The target is a bacterial YCII-related domain-containing protein.

Target sequence: MQYVYVLKPARAEIALHRPTPAEEAVIEEHFRYQEELNRRGIVLLAGHTTLEDERAFALCVIEAPSEPVARDIMNKDPAVWQGIMTGELFPFRVTMMAEHALQS

Starting nanobody (VHH), numbered sequentially along the chain: EVQLVESGGGLVQPGGSLRLSCTASGMDGSVDFMGWYRQAPGNQRELAATIFNDGEIKYADSVKGRFTISRDKNTVYLQMNSLKPEDTAVYYCHLRYSGGTNPQKPYWGQGTQVTVSS

Backbone model:
């Protein structure tokens, strides 16, 4: 089953791309978390807005067997449990995806 | 209204022990996770320990092997052993709760002082 979790900055300075060094380290750990899950086929898609204002968000589309497992995946994201982002989880369905979307 | 009640702080000599507890109430749904942060004077609030609903635990490197977090329903405990002066801080209970609301919301206790001094 598929889910999406949406992350929003817990502090306005993060939305303005002005994290502290400690917050920057958490953001790096967050990327590594999602990269590892993507390698394992759990994260299907991850990305974030390039906005520099309060509307900024990130999202992560995941495959999980149930909502409790999906919620655990969101909560274990370093950005969530270390407090720099708040998370919102939704049931989701990927209806299409281009095979070459990530070619550069 | 979500409320967090902390207890167990105090003054202790180096090498001593304290046990903190925090009970969350006023939720109309499930807690996402609970933990403890601490803030020494002049510093930013930092993680000490977090426990997730599946029982997985994360500790800050500075407390590993000395602190133990545990949870019983909506009460979280922090057993602090081999306390050092650098553990002196205000300890805050932390709760993430998404019952009735989405996104999840962070909640903080009022803090309990831990002072390690000879």
């Amino acid at each position: 089953m598929q889910y999406v979790y949406v992350l929003k900055p817990a502090r306005a300075e993060i939305a303005l791309h002005r994290p502290t060094p400690a917050e920057e380290a958490v953001i790096e750990e967050h990327f590594r978390y999602q990269e590892e899950l993507n390698r394992r086929g759990i994260v299907l898609l991850a990305g974030h807005t390039t906005l520099e204002d309060e509307r900024a968000f990130a999202l992560c589309v995941i495959e999980a067997p149930s909502e409790p497992v999906a919620r655990d995946i969101m909560n274990k994201d370093p950005a969530v449990w270390q407090g720099i982002m708040t998370g919102e989880l939704f049931p989701f369905r990927v209806t299409m995806m281009a095979e070459h979307a990530l070619q550069s | 209204e979500v409320q967090l009640v902390e207890s167990g702080g105090g003054l202790v000599q180096p090498g001593g022990s304290l046990r903190l507890s925090c009970t969350a109430s006023g939720m109309d749904g499930s807690v996402d996770f609970m933990g403890w942060y601490r803030q020494a004077p002049g510093n930013q609030r930092e993680l000490a320990a977090t426990i997730f609903n599946d029982g997985e635990i994360k500790y800050a490197d500075s407390v590993k092997g000395r602190f133990t977090i545990s949870r019983d329903k909506n009460t979280v405990y922090l057993q602090m052993n081999s306390l050092k002066p650098e553990d002196t801080a205000v300890y805050y209970c932390h709760l993430r709760y998404s019952g009735g609301t989405n996104p999840q919301k962070p909640y903080w206790g009022q803090g309990t002082q831990v002072t390690v001094s000879s």

All structures and binding changes here are computed predictions, and none has been confirmed by measurement.

## Variant 1

Asn102Gly in the binder is expected to raise affinity for the target. In CDR3, Asn102 packs on target Glu88 and hydrogen-bonds to the Leu89 backbone, whereas glycine only grazes Glu88. Binder Ser98, however, gains a hydrogen bond to target Arg71, so a more flexible loop may be settling into a better position. This becomes the reference, the design to beat.

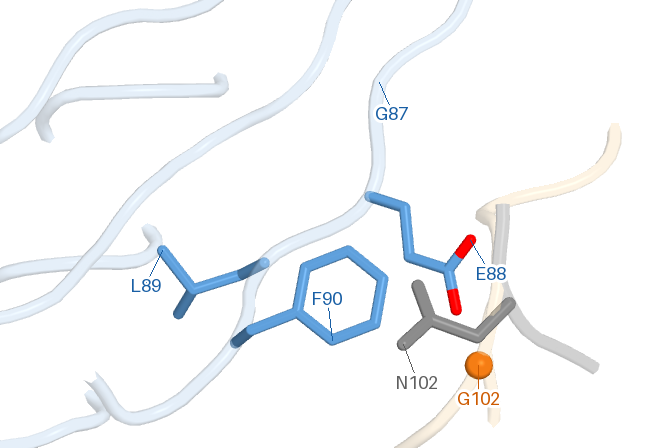
Asn102Gly near target Glu88 and Leu89, with the old side chain gray, the new one orange and target residues blue. Here and below, any dashes link polar atoms that lie close in one sampled model; the description keeps to bonds found in a majority of the models.

## Variant 2

After Lys58Leu + Gly102Glu + Pro103His, the binder likely binds far more loosely. No reliable pose emerges. In the reference, Lys58 in CDR2 lies against target Trp81, and Pro103 against Glu88. Glu102 could be repelled by Glu88, though the three substitutions cannot be separated. The reference stays.

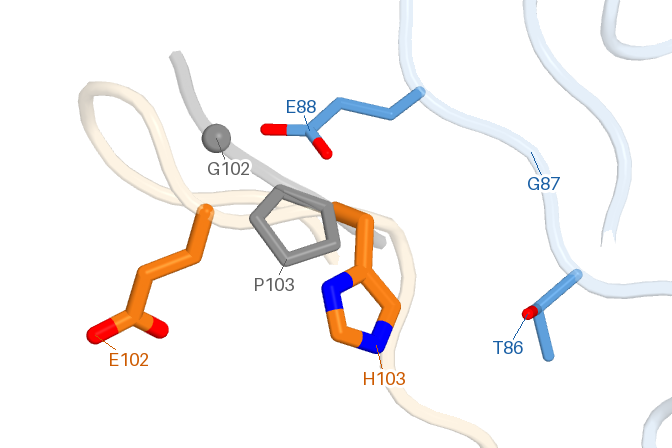
Gly102Glu and Pro103His beside target Thr86, Gly87 and Glu88.

## Variant 3

Compared with the reference, Thr50Val + Gly100Asp + Gly102Tyr produces looser predicted binding. Val50 in CDR2 packs on target Trp81, which threonine only brushes, and binder Pro106 picks up target Thr86. But Asp100 loses the hydrogen bond from the Gly100 backbone to target Arg71, and Tyr102 still hardly reaches Glu88. Replacing both glycines may restrict CDR3. Nothing is kept.

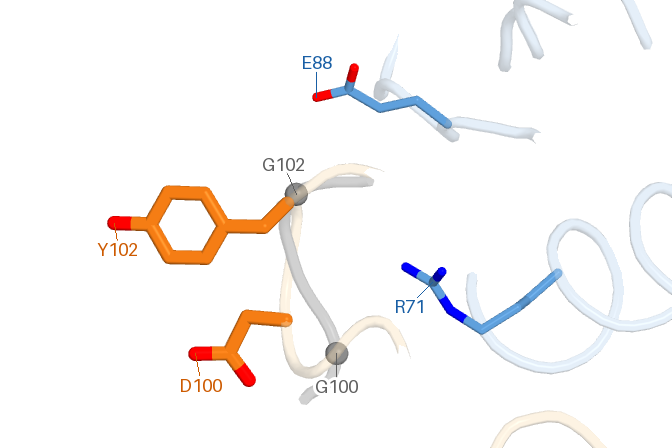
Gly100Asp and Gly102Tyr with target Arg71 and Glu88.

## Variant 4

The Gly102Asp + Pro103Ala variant may well bind less tightly than the reference, by prediction. The contacts do not explain this: Ala103 packs on target Glu88 as proline does, and position 102 still just skims it. Placing an acid near Glu88 is one possible cost. The reference holds.

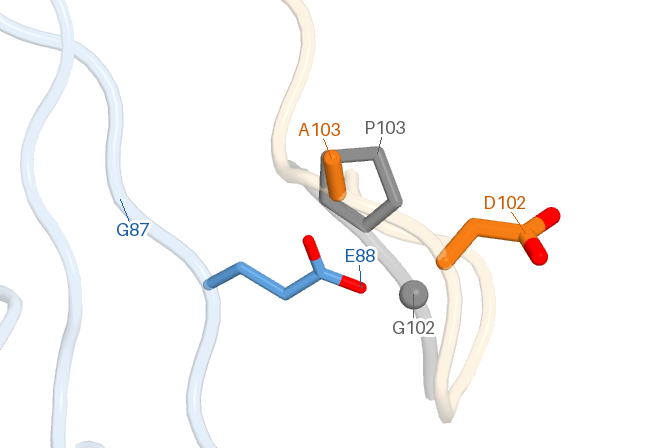
Gly102Asp and Pro103Ala next to target Gly87 and Glu88.

## Variant 5

With Asp32Asn + Asp54Thr + Thr101Gly, the binder is a much weaker predicted hit and cannot be placed with confidence. In the reference, Asp32 in CDR1 packs on target Asn75, Asp54 in CDR2 forms a salt bridge with Lys76, and Thr101 makes no stable contact. Removing two acids from a patch bearing target Arg71 and Lys76 plausibly matters, even though Asp54 also sits near the like-charged Asp72. The variant is dropped.

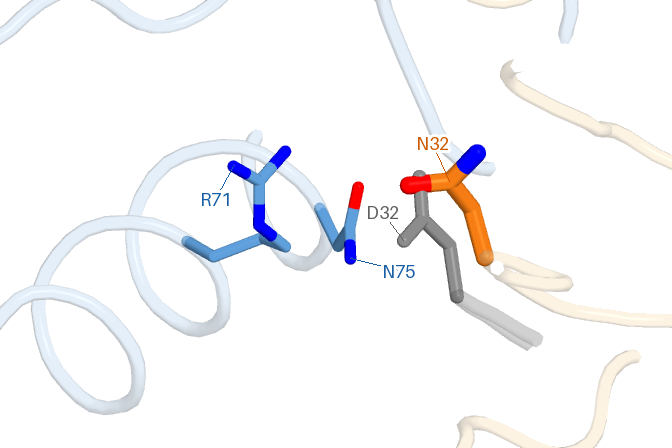
Asp32Asn with target Arg71 and Asn75.

## Variant 6

Phe52Tyr + Gly100Val + Pro103His is expected to lower affinity sharply. The bound arrangement becomes uncertain. Phe52 in CDR2 normally nestles against target Asn75, Lys76 and Trp81, where an added hydroxyl may fit poorly. Valine could also distort the Gly100 backbone that bonds to target Arg71, and His103 replaces the proline resting on Glu88. The reference is unchanged.

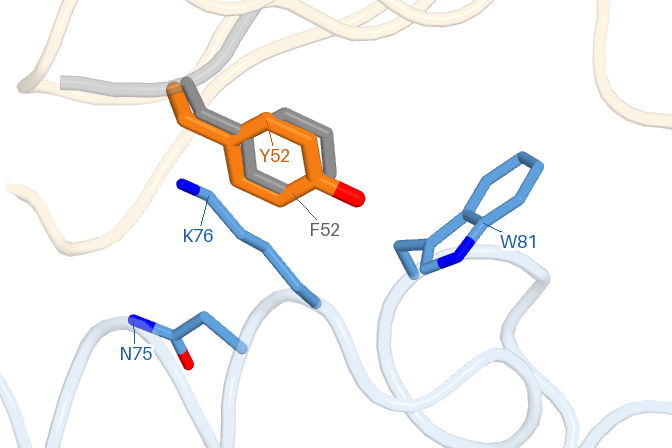
Phe52Tyr among target Asn75, Lys76 and Trp81.

## Variant 7

After Asp32Leu + Lys58Leu + Gly102His, the binder is predicted to bind more loosely. It adopts a different pose, with Leu32 on target His17 in place of Asn75. Leu58 lacks the lysine's contact with target Trp81, and His102 has no lasting partner. The added hydrophobicity seems a poor replacement for the original contacts, and none of this carries forward.

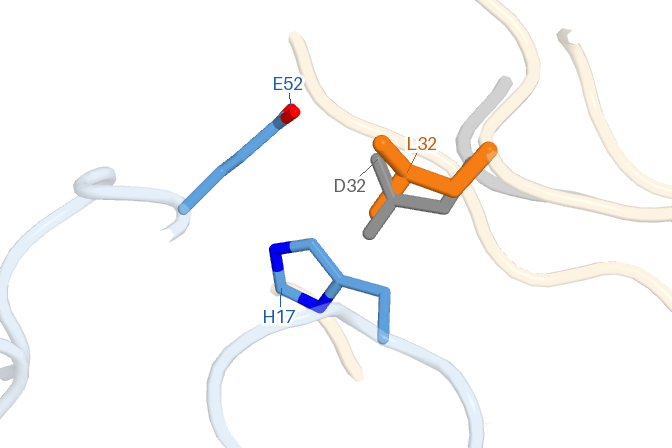
Asp32Leu with target His17 and Glu52, the reference overlaid on the variant's pose.

## Variant 8

Against the reference, Lys105Ala + Pro106Asp produces tighter computed binding. Neither CDR3 residue has a stable contact beforehand, and afterwards Asp106 only brushes target Thr86. The gains are nearby: binder Arg96 now packs on Thr86, and Gln104 adds a hydrogen bond to the target's Gly87 backbone. The pair may help the loop lie along this strand. It becomes the reference.

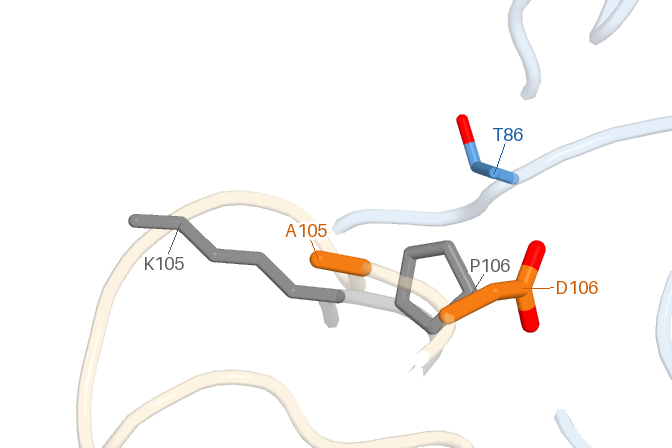
Lys105Ala and Pro106Asp near target Thr86.

## Variant 9

The Phe33Met + Phe52Trp + Arg96Ile variant is predicted to bind far less tightly. It yields no dependable pose. In the reference, Phe33 in CDR1 covers target Asn75, Val80 and Trp81, with Phe52 also on Asn75 and Trp81. Arg96 in CDR3 hydrogen-bonds to the target backbone at Val80 and Met85, which isoleucine's side chain cannot do. With three central residues changed, blame is unclear. The reference stands.

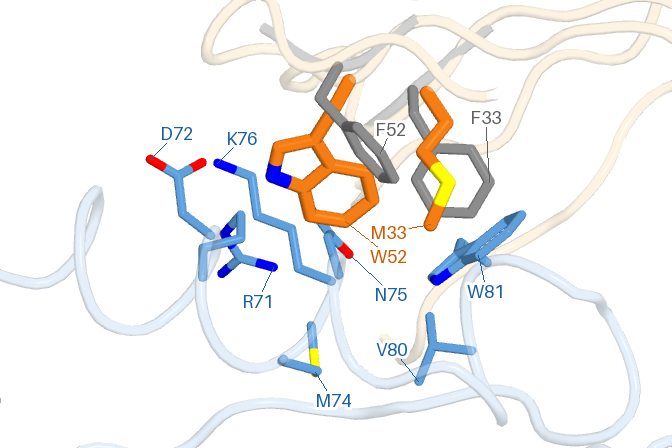
Phe33Met and Phe52Trp around target Asn75, Lys76, Val80 and Trp81, overlaid on the reference pose.

## Variant 10

With Ser30Ile + Asn53Thr + Ser98Thr, the binder is a stronger predicted hit. Ile30 in CDR1 packs on target Arg71, where serine makes no steady contact; arginine's long aliphatic stem can suit a hydrophobic neighbor. Position 53 stays off the target, and position 98 touches Arg71 lightly before and after. The new packing may outweigh the loss of binder Arg96's bond to target Val80. All three enter the reference.

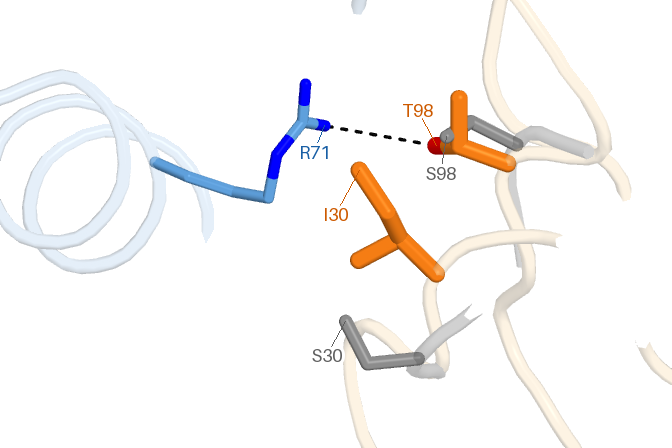
Ser30Ile and Ser98Thr beside target Arg71.

## Variant 11

Asp54Lys + Arg96Ser is expected to lower affinity greatly. No convincing complex forms in the model. Lys54 puts a positive charge where aspartate pairs with target Lys76, and serine is probably too short to reproduce Arg96's contacts with target Met85 and Thr86. Either could be responsible, and neither is kept.

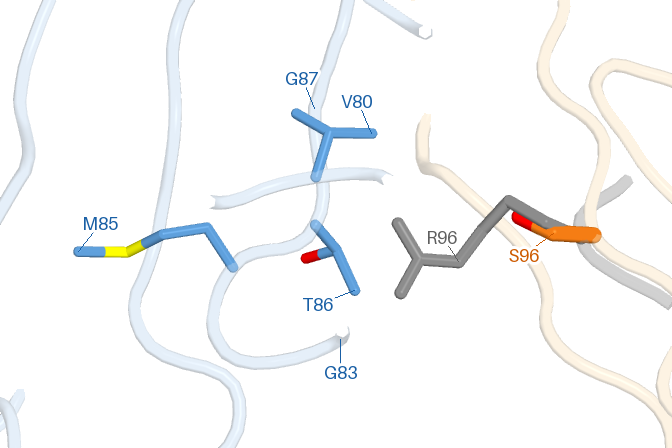
Arg96Ser facing target Val80, Met85 and Thr86, overlaid on the reference pose.

## Variant 12

After Arg96Ser + Thr98Phe, the binder likely binds much more loosely. The pose is again unresolved, this time with Asp54 intact. That strengthens the suspicion that Arg96's hold on the target strand matters, although a bulky Phe98 might also crowd target Arg71. The reference remains.

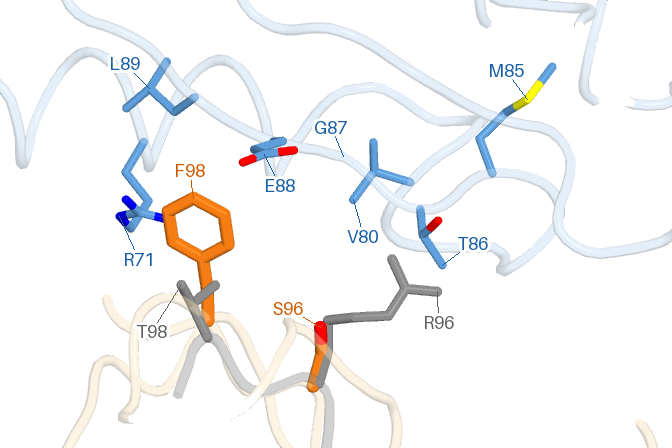
Arg96Ser and Thr98Phe with target Arg71, Met85 and Thr86, overlaid on the reference pose.

## Variant 13

Relative to the reference, Ile57Ala + Tyr97Leu + Pro103Ala produces tighter predicted binding. The contacts offer no clear reason. Positions 57 in CDR2 and 97 in CDR3 do not engage the target, and Ala103 trades proline's packing on target Glu88 for glancing contact with Gly87 and Glu88. Pro103Ala also appears in variant 4, so its effect may depend on its companions. This is the new reference.

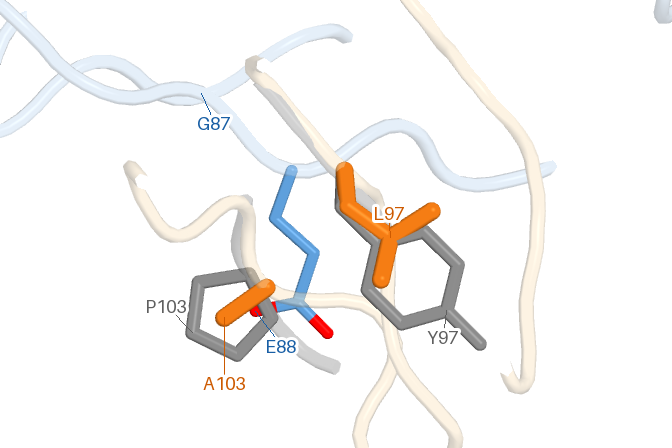
Tyr97Leu and Pro103Ala with target Gly87 and Glu88.

## Variant 14

The Phe52Trp + Asp54Glu + Glu56Tyr variant is modelled as binding less tightly. Trp52 keeps the phenylalanine's packing and adds a hydrogen bond to the target's Asn75 backbone. Glu54 retains both the salt bridge to target Lys76 and the unfavorable proximity to Asp72. Tyr56 still packs on Lys76 but cannot form Glu56's salt bridge, which is the most visible cost. The reference stays.

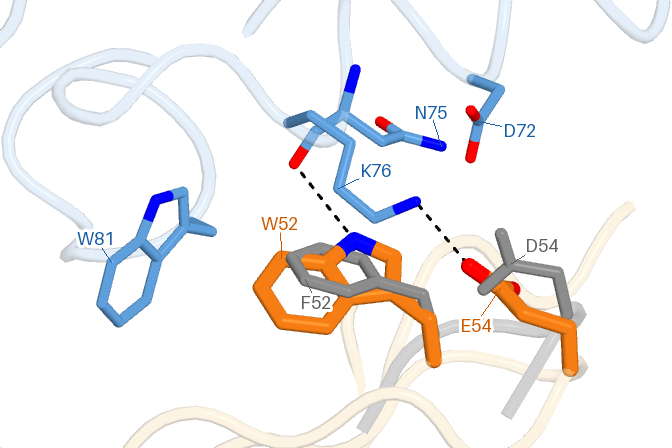
Phe52Trp and Asp54Glu with target Asp72, Asn75, Lys76 and Trp81.

## Variant 15

With Thr50Phe, the binder is a far weaker predicted hit. Phe50 packs on target Trp81, which threonine scarcely meets, but binder Phe52 loses its contact with target Asn75. This substitution is made alone, so the loss is its own; the large ring probably disturbs the existing aromatic packing. It is not kept.

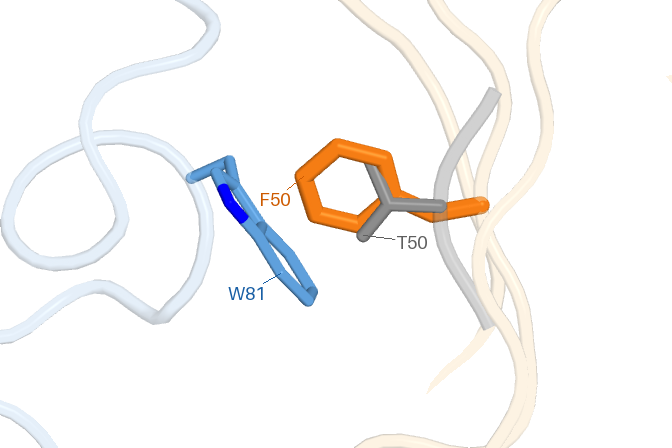
Thr50Phe beside target Trp81.

## Variant 16

Phe33Leu + Arg96Asp + Ala103Thr is expected to reduce affinity severely. The binder has no well-defined placement. Leucine removes the flat ring that covers target Asn75, Val80 and Trp81, while aspartate cannot donate Arg96's hydrogen bond to the Met85 backbone. Position 103 only skirts the target in the reference, making it a less likely cause. The reference holds.

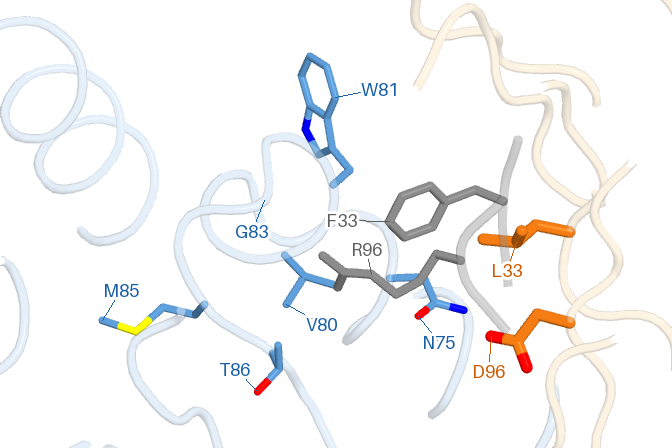
Phe33Leu and Arg96Asp with target Asn75, Val80, Trp81, Met85 and Thr86.

## What the predictions favor

The best design is variant 13, which carries Ser30Ile + Asn53Thr + Ile57Ala + Tyr97Leu + Ser98Thr + Asn102Gly + Pro103Ala + Lys105Ala + Pro106Asp. It has a confidently modelled interface and is predicted to bind much more tightly than the starting nanobody.

Final sequence: EVQLVESGGGLVQPGGSLRLSCTASGMDGIVDFMGWYRQAPGNQRELAATIFTDGEAKYADSVKGRFTISRDKNTVYLQMNSLKPEDTAVYYCHLRLTGGTGAQADYWGQGTQVTVSS

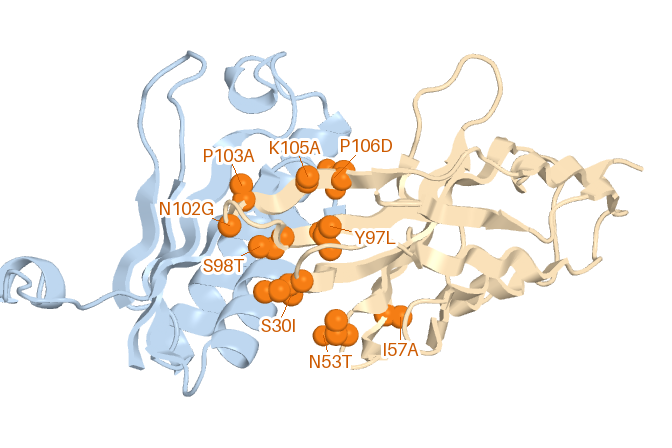
The final complex, with the target pale blue, the binder pale orange and side chains that differ from the start as orange spheres.

On the target's helical surface, the predictions favor binder Phe33 and Phe52 against Asn75 and Trp81, with Leu47 and Lys58 also packing on Trp81. Target Lys76 suits acids at binder positions 54 and 56. Target Arg71 takes a mixed set of partners: hydrophobic packing from Ile30, a salt bridge from Asp32 and a hydrogen bond from Thr98.

The target strand suits long side chains that can hydrogen-bond to its backbone, with binder Arg96 reaching Met85 and Gln104 reaching Gly87. Near target Glu88, glycine is favored at binder position 102, and alanine is accommodated at 103.

The predictions argue against a bulky ring at position 50. Replacing Arg96, Phe33 or Phe52, removing the acids at 32, 54 or 56, and giving Gly100 or Gly102 a side chain also look risky, though that evidence comes mostly from combined substitutions. The modelled gains come from adjusting the edges of the interface while keeping these central residues in place.